# Side-chain requirements for a nanobody against an M23 peptidase domain

This site on a peptidase M23 domain-containing protein from Pseudomonadota posed a mixed chemical problem. Its strands and loops carried aliphatic and aromatic side chains alongside charged groups and glycines, so a binder had to cover nonpolar surface without leaving polar atoms buried and unpaired.

Target sequence: MQWLWPTQGTLLERFDPSDVTRKGIKIGGSAGQAVKAAEAGDVVYAGSGLLGYGRLIIIKHNQNYLSAYGHNRKLLVKEGDRVAKGARIAEMGSKGTGGAMLHFEIRRNGVPMDPLKVVRPSS

Starting nanobody (VHH) sequence: EVQLVESGGGLVQPGRSLTLSCAASGSISSLDIMGWYRQAPGKQRELVAAIVLTFEFYADSVKGRFTISRDNAKNSIYLQMNSLRPEDTALYYCARARPSDYERLYWGQGTQVTVSS

Modelled complex:
Amino acid sequence: MQWLWPTQGTLLERFDPSDVTRKGIKIGGSAGQAVKAAEAGDVVYAGSGLLGYGRLIIIKHNQNYLSAYGHNRKLLVKEGDRVAKGARIAEMGSKGTGGAMLHFEIRRNGVPMDPLKVVRPSS
Amino acid sequence: EVQLVESGGGLVQPGRSLTLSCAASGSISSLDIMGWYRQAPGKQRELVAAIVLTFEFYADSVKGRFTISRDNAKNSIYLQMNSLRPEDTALYYCARARPSDYERLYWGQGTQVTVSS
């Protein structure tokens, strides 16, 4: 399974399984830039921010995998939508007053995993 | 109609721990947002922690000290509060938002937490 890098930008923060605050990666970019579905799936959550995540999307890809896309300023999808791999699902926002970034997580069987094991940054 | 009942509040010294419980009278979906809010005297009610599916979210002021968890078999959620500070003193509410309208919150009656020496 080869996942798409979900947005243009540089890696700002890596996954750390021992740190409860680092259960994904952060990718820096510009406010308003496209955020794309890393894999095809069904949108199971698309809503106003849960604490520090801004507008959030969660996609169910199959019985084993979920992905989450946080800090968005605008959502382009809603619960119940099915999306193709690479579909534009949101516009990048920021965490609080910080610079523009995407928070990206993958869960396998409910457990956080390092997205870099299945996604390669474009070079 | 699902009712939410909080318990576990009390008076504790700074640096100590408490566990809050919220029992629902019926089934809660994994797609429900379950959360803990708190309201100190003279302040607005603020979201402390939330859980949906397997994703947990925390206010910056409590990250690393508080943990939200869910036990689906007991239709309950919990808030483990460690390293309590006087500024954590508040009335703590359990809250639910359904997938049909995540902006509409359903509330418990609240449980008081007081952190004082």

All structures were computed, and every binding outcome was a prediction drawn from a modelled interface rather than a measurement. Numbering is sequential along each chain and follows no antibody scheme. Each step edited the best binder so far, called the working design. Residues belong to the binder unless assigned to the target.

## Step 1. p.Phe55Tyr + p.Glu103Asp

Phe55 in CDR2 lay against target Ile58, Leu66, Ala68 and Arg107, while Glu103 in CDR3 grazed target Ser48. The variant ranked lower and was dropped. It could not be placed reliably on the target. A hydroxyl may have been costly in largely nonpolar surroundings, but the two edits were not separated.

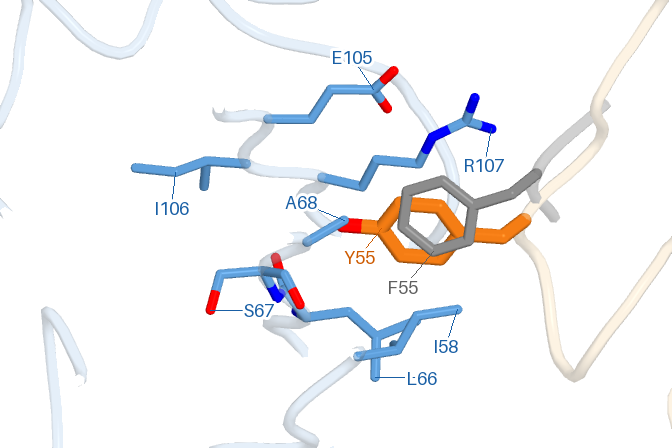
The p.Phe55Tyr edit, with the old side chain gray, the new one orange, and target residues including Ile58, Leu66, Ala68 and Arg107 blue. In every panel, a dashed line is a polar contact in that particular model; a bond that most other predictions lack is treated as absent in the text.

## Step 2. p.Phe57Leu + p.Ala59Phe

In CDR2, Phe57 contacted target Leu50, Tyr53 and Leu56, and Ala59 just reached target Leu51. The pair was predicted to impair binding and was not kept. With no dependable pose, lost aromatic surface at position 57 and crowding at position 59 both remained possible causes.

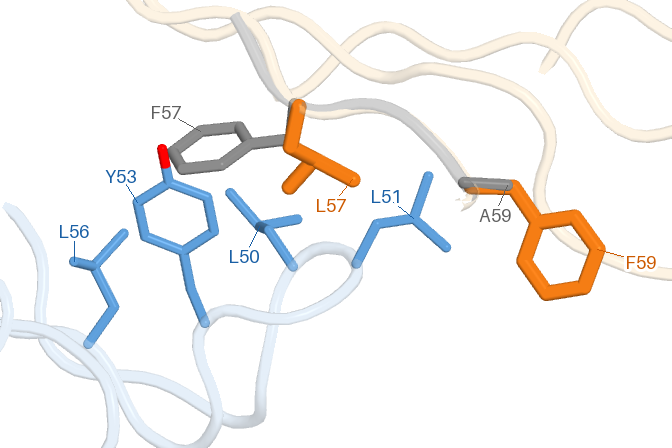
The p.Phe57Leu + p.Ala59Phe variant overlaid on the earlier pose, with target Leu50, Leu51, Tyr53 and Leu56.

## Step 3. p.Tyr58Val + p.Tyr102Ser

Tyr58 in CDR2 had no consistent partner, whereas Tyr102 in CDR3 rested on target Tyr45 and Glu79. The variant ranked about the same, and the working design stood. Ser102 only brushed target Gly49, and the pose shifted. Glu56 gained a salt bridge to target Lys23, while Phe57 exchanged target Tyr53 for target Leu51 and Gly52. These gains may have offset the missing ring.

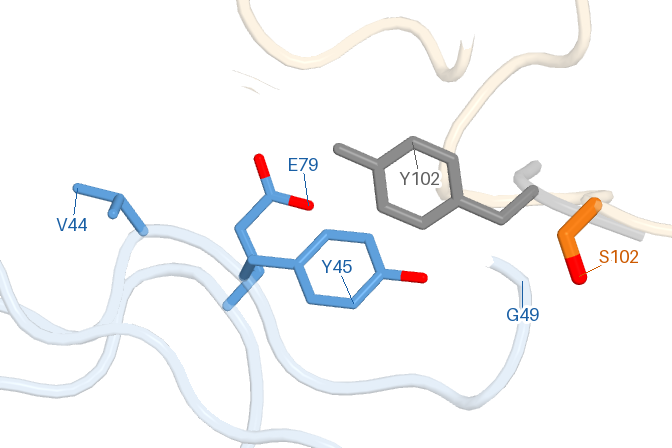
The p.Tyr102Ser edit with target Val44, Tyr45, Gly49 and Glu79.

## Step 4. p.Ala50Met + p.Pro99Arg

Ala50 in CDR2 scarcely reached target Leu50 and Leu51, and Pro99 in CDR3 made no lasting contact. This variant was predicted to bind more tightly and became the working design. Met50 settled against target Leu51, and Arg99 formed a salt bridge with target Glu79. Ile33 gained contact with target Gly49, Val52 met target Leu50, and Thr54 hydrogen-bonded to the backbone of target Gly110, although Phe57 lost target Tyr53. Longer nonpolar reach and charge pairing could each have contributed.

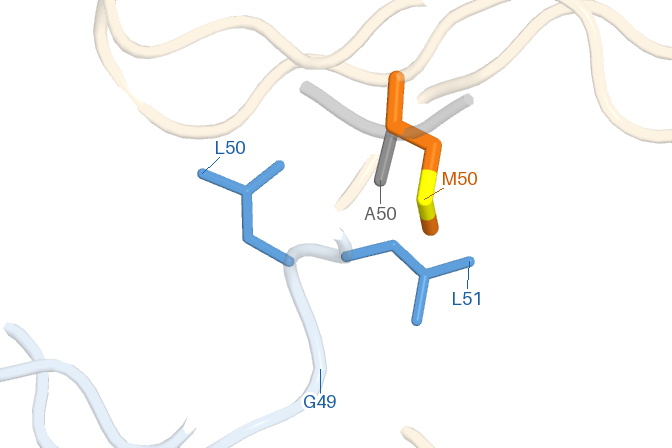
The p.Ala50Met edit with target Gly49, Leu50 and Leu51.

## Step 5. p.Ile51Asp + p.Thr54Pro

Ile51 in CDR2 lightly touched target Leu50. Nearby Thr54 hydrogen-bonded to target Arg107 through both backbone and side chain, and also to the backbone of target Gly110. The variant ranked far lower and was discarded. No trustworthy pose emerged. Proline lacks both a hydroxyl and an amide hydrogen, and aspartate put charge at a normally inward-facing position, so either could have disrupted CDR2.

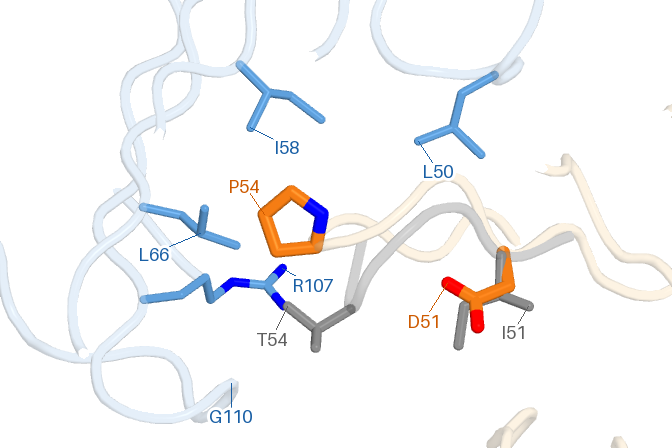
The p.Ile51Asp + p.Thr54Pro variant overlaid on the earlier pose, with target Leu50, Arg107 and Gly110.

## Step 6. p.Val52Ile

Val52 in CDR2 sat against target Leu50. This single edit was predicted to improve binding and was carried forward. Ile52 kept that contact and also reached target Tyr45, while framework Lys63 lost target Thr21. The extra carbon probably filled nonpolar space between the target's strand and loop.

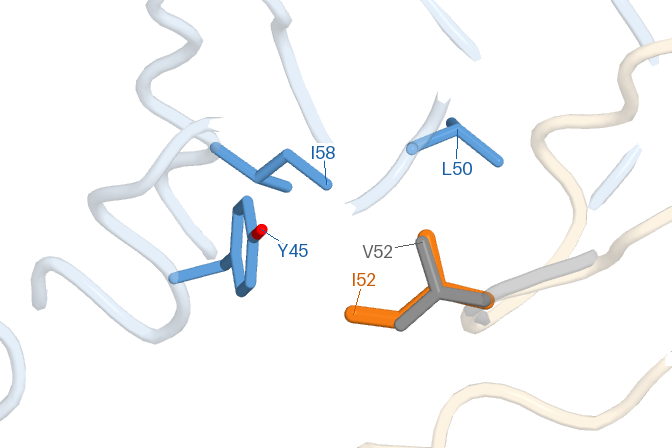
The p.Val52Ile edit with target Tyr45, Leu50 and Ile58.

## Step 7. p.Phe55Tyr + p.Tyr102Met

Phe55 was now surrounded by target Ile58, Leu66, Ala68, Glu105 and Arg107, and Tyr102 leaned on target Tyr45. The variant was predicted to bind far more weakly and was set aside. Its placement was uncertain. A second decline involving Tyr55 suggested that the hydroxyl fitted poorly, although that edit was never tested alone.

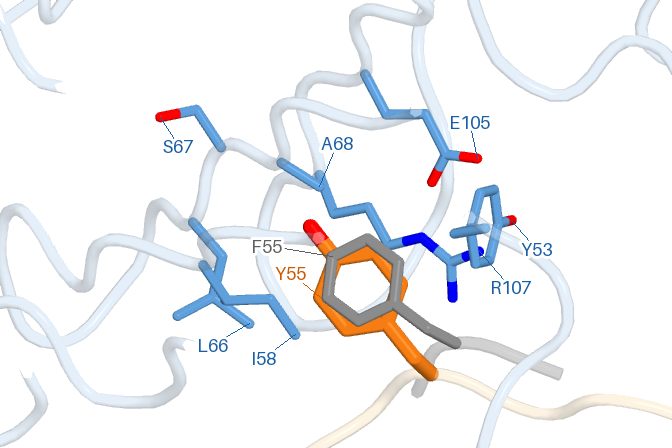
The p.Phe55Tyr edit with target Ile58, Leu66, Ala68, Glu105 and Arg107.

## Step 8. p.Phe55Arg + p.Phe57Leu

Phe55 occupied the same pocket, and Phe57 covered target Leu51 and Gly52. The variant ranked far lower, leaving the working design unchanged. New contacts could not be assigned with confidence. Arginine may have been ill suited to nonpolar walls beside positively charged target Arg107, and removing the second ring could have added to the cost.

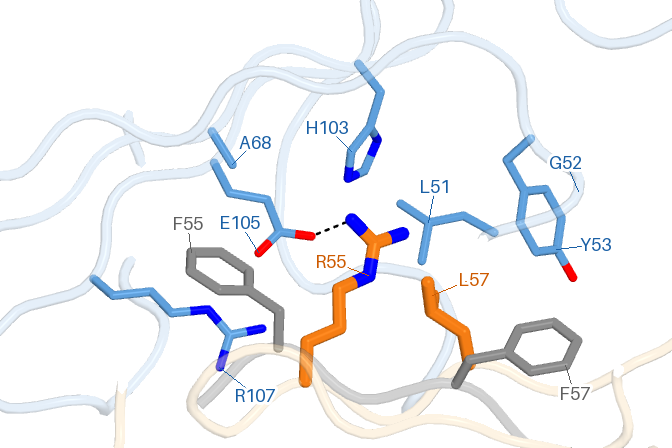
The p.Phe55Arg + p.Phe57Leu edits with target Leu51, Gly52, Ala68, Glu105 and Arg107.

## Step 9. p.Leu31Gly

Leu31 in CDR1 contacted target Val44. The edit was predicted to impair binding and was not retained. Gly31 made no stable contact, and Thr54 lost its hydrogen bond to target Gly110, though Arg99 added packing against target Glu79. Removing the side chain probably uncovered nonpolar surface and may have loosened the loop.

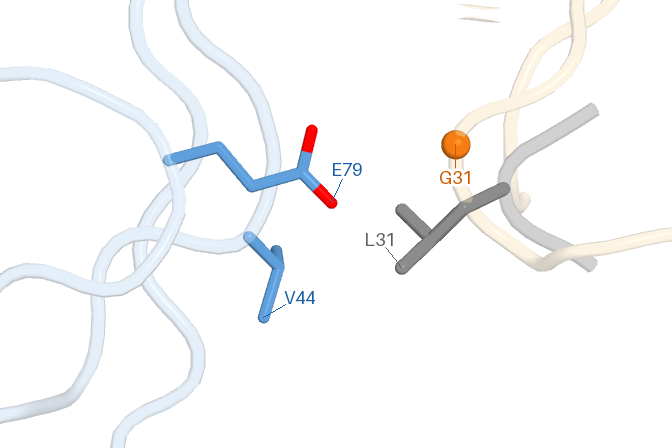
The p.Leu31Gly edit with target Val44 and Glu79.

## Step 10. p.Phe55Ile + p.Arg99His

Phe55 filled its pocket on the target's strands, and Arg99 paired with target Glu79. The variant was predicted to bind much more weakly and was dropped. Ile55 touched target Leu50, Tyr53, Ile58 and Arg107 but missed target Leu66, Ala68 and Glu105, and His99 found no steady partner. Met50 also lost target Leu50, and Thr54 lost a hydrogen bond to target Arg107. Branched isoleucine likely replaced a flat ring poorly, while shorter, mostly neutral histidine was unlikely to sustain a salt bridge. Their separate costs were unknown.

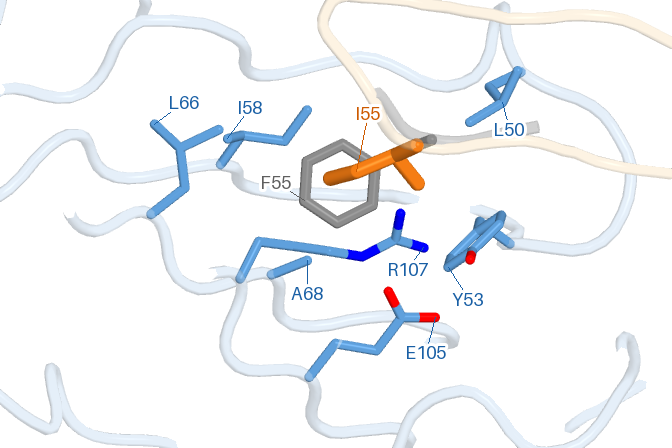
The p.Phe55Ile edit with target Leu50, Tyr53, Ile58, Ala68 and Arg107.

## Step 11. p.Ile52Tyr + p.Phe57Leu

Ile52 lay against target Tyr45 and Leu50, and Phe57 against target Leu51 and Gly52. The variant ranked far lower and was not adopted. It yielded no reliable pose. Tyrosine may have been too bulky at position 52, but Leu57 had also appeared in two earlier declines and could have been responsible.

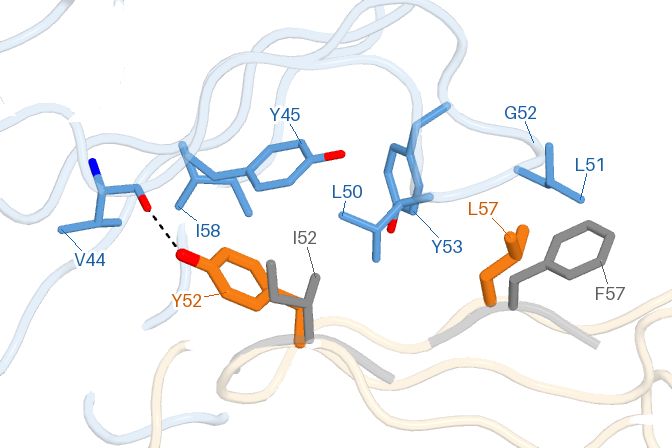
The p.Ile52Tyr + p.Phe57Leu edits with target Tyr45, Leu50, Leu51 and Gly52.

## Step 12. p.Ile33Asn + p.Ile52Met

Ile33 in CDR1 touched target Tyr45 and Gly49, and Ile52 touched target Tyr45 and Leu50. The variant was predicted to bind more weakly, so both isoleucines stayed. Asn33 hydrogen-bonded to the backbone of target Gly49, and Met52 kept the partners of Ile52. Met50 lost target Leu50, while Lys63 regained target Thr21. The new hydrogen bond may not have repaid the lost nonpolar contact, or flexible methionine may have fitted less snugly.

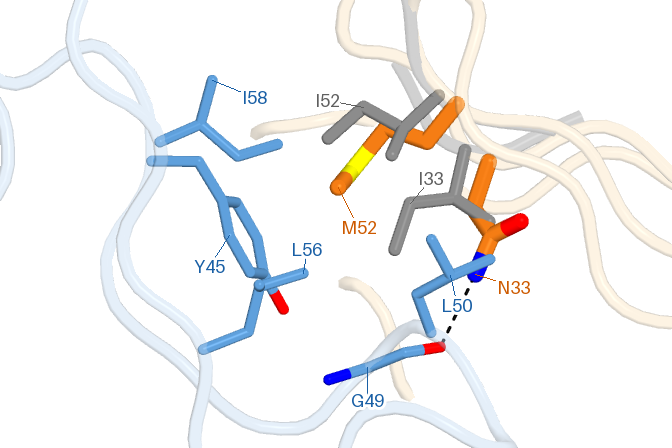
The p.Ile33Asn + p.Ile52Met edits with target Tyr45, Gly49 and Leu50.

## Step 13. p.Ile52Leu + p.Phe57Tyr

Ile52 still spanned target Tyr45 and Leu50, with Phe57 over target Leu51 and Gly52. The variant ranked higher and became the working design. Leu52 additionally reached target Ile58, and Tyr57 preserved the ring's contacts, although Leu53 and Phe55 both lost target Leu66. Moving the branch point outward at position 52 plausibly improved the fit, but a contribution from Tyr57 could not be excluded.

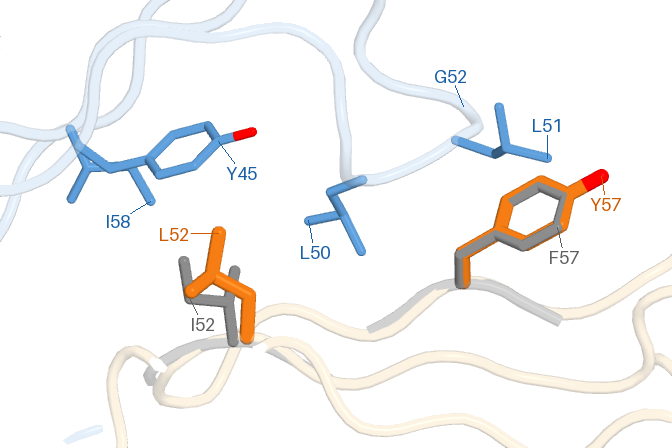
The p.Ile52Leu + p.Phe57Tyr edits with target Tyr45, Leu50, Leu51, Gly52 and Ile58.

## Step 14. p.Ile33Leu + p.Thr54Ser

Ile33 rested on target Gly49, and Thr54 hydrogen-bonded to target Arg107 and Gly110. The pair was predicted to impair binding and was discarded. Both new residues kept those interactions, so their own contacts did not explain the result. Elsewhere, Leu52 lost target Ile58 and Lys63 lost target Val20. Both edits removed β-branching, which may have helped hold the loops in shape.

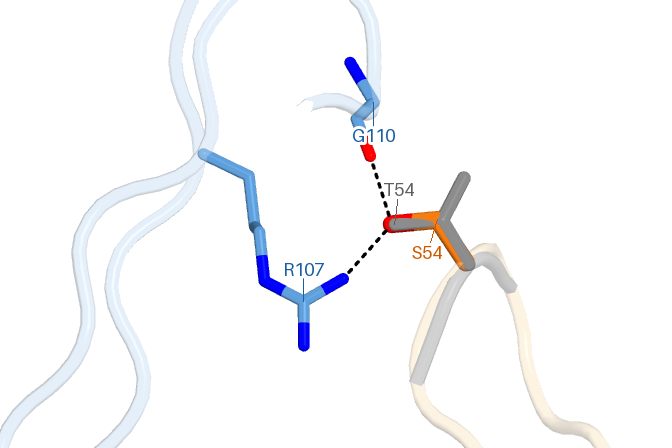
The p.Thr54Ser edit with target Arg107 and Gly110.

## Step 15. p.Leu31Phe

Leu31 lay on target Val44. Predicted binding was essentially unchanged, and leucine was kept. Phe31 met the same valine, while Arg99 gained a hydrogen bond to the backbone of target Val44 and packing against target Glu79. Together with step 9, this suggested that nonpolar cover mattered here but extra bulk added little.

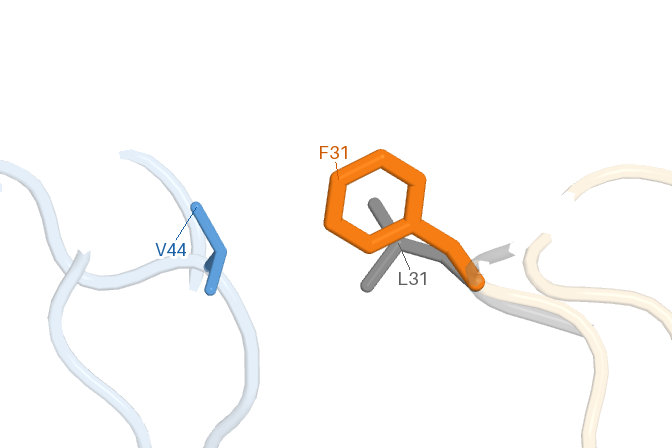
The p.Leu31Phe edit with target Val44.

## Step 16. p.Ile33Tyr + p.Thr54Asn

Ile33 contacted target Gly49, and Thr54 linked target Arg107 and Gly110. The variant was predicted to bind far more weakly and was not kept. Its pose was unresolved. Tyrosine might have crowded the target loop, and asparagine might have misaligned the hydrogen bonds. As in step 14, both positions also lost β-branching.

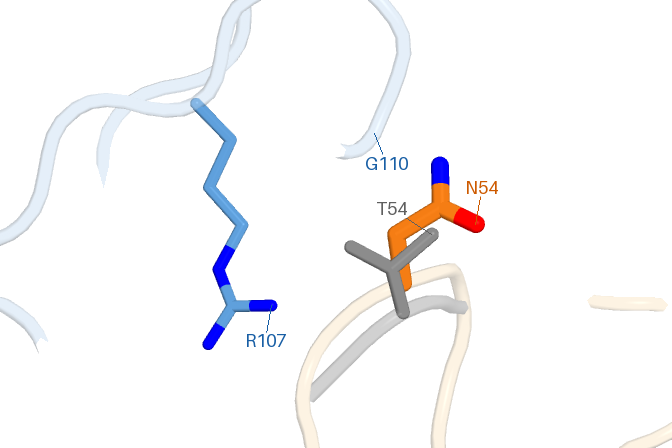
The p.Thr54Asn edit with target Arg107 and Gly110.

## The resulting design and the target's preferences

The best design came from step 13 and carried p.Ala50Met + p.Val52Leu + p.Phe57Tyr + p.Pro99Arg relative to the start. It ranked far higher than the starting nanobody, and its interface was modelled with confidence.

Final sequence: EVQLVESGGGLVQPGRSLTLSCAASGSISSLDIMGWYRQAPGKQRELVAMILLTFEYYADSVKGRFTISRDNAKNSIYLQMNSLRPEDTALYYCARARRSDYERLYWGQGTQVTVSS

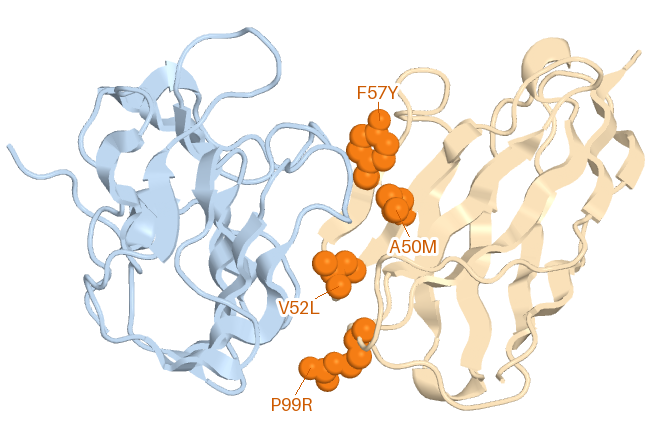
The whole final complex, with the target pale blue, the binder pale orange and side chains differing from the start as orange spheres.

The predictions favored a largely nonpolar interface centered on CDR2. Phe55 sat among target Tyr53, Ile58, Ala68, Glu105 and Arg107. A branched aliphatic residue larger than valine at position 52 covered target Tyr45 and Leu50, with leucine also reaching target Ile58. Met50 and an aromatic ring at position 57 covered the target loop from Leu50 to Gly52, joined by framework Leu47. Around this core, the favored designs had a sizeable nonpolar residue at position 31 on target Val44, and Ile33 on target Gly49. Their polar anchors were Thr54, bonded to target Arg107 and Gly110, and Arg99, paired with target Glu79.

The predictions disfavored glycine at position 31. On the less direct evidence of paired edits, they also argued against replacing Phe55, Thr54 or Ile33, placing leucine at position 57 or tyrosine at position 52, introducing charge at position 51, and giving up the salt bridge at position 99.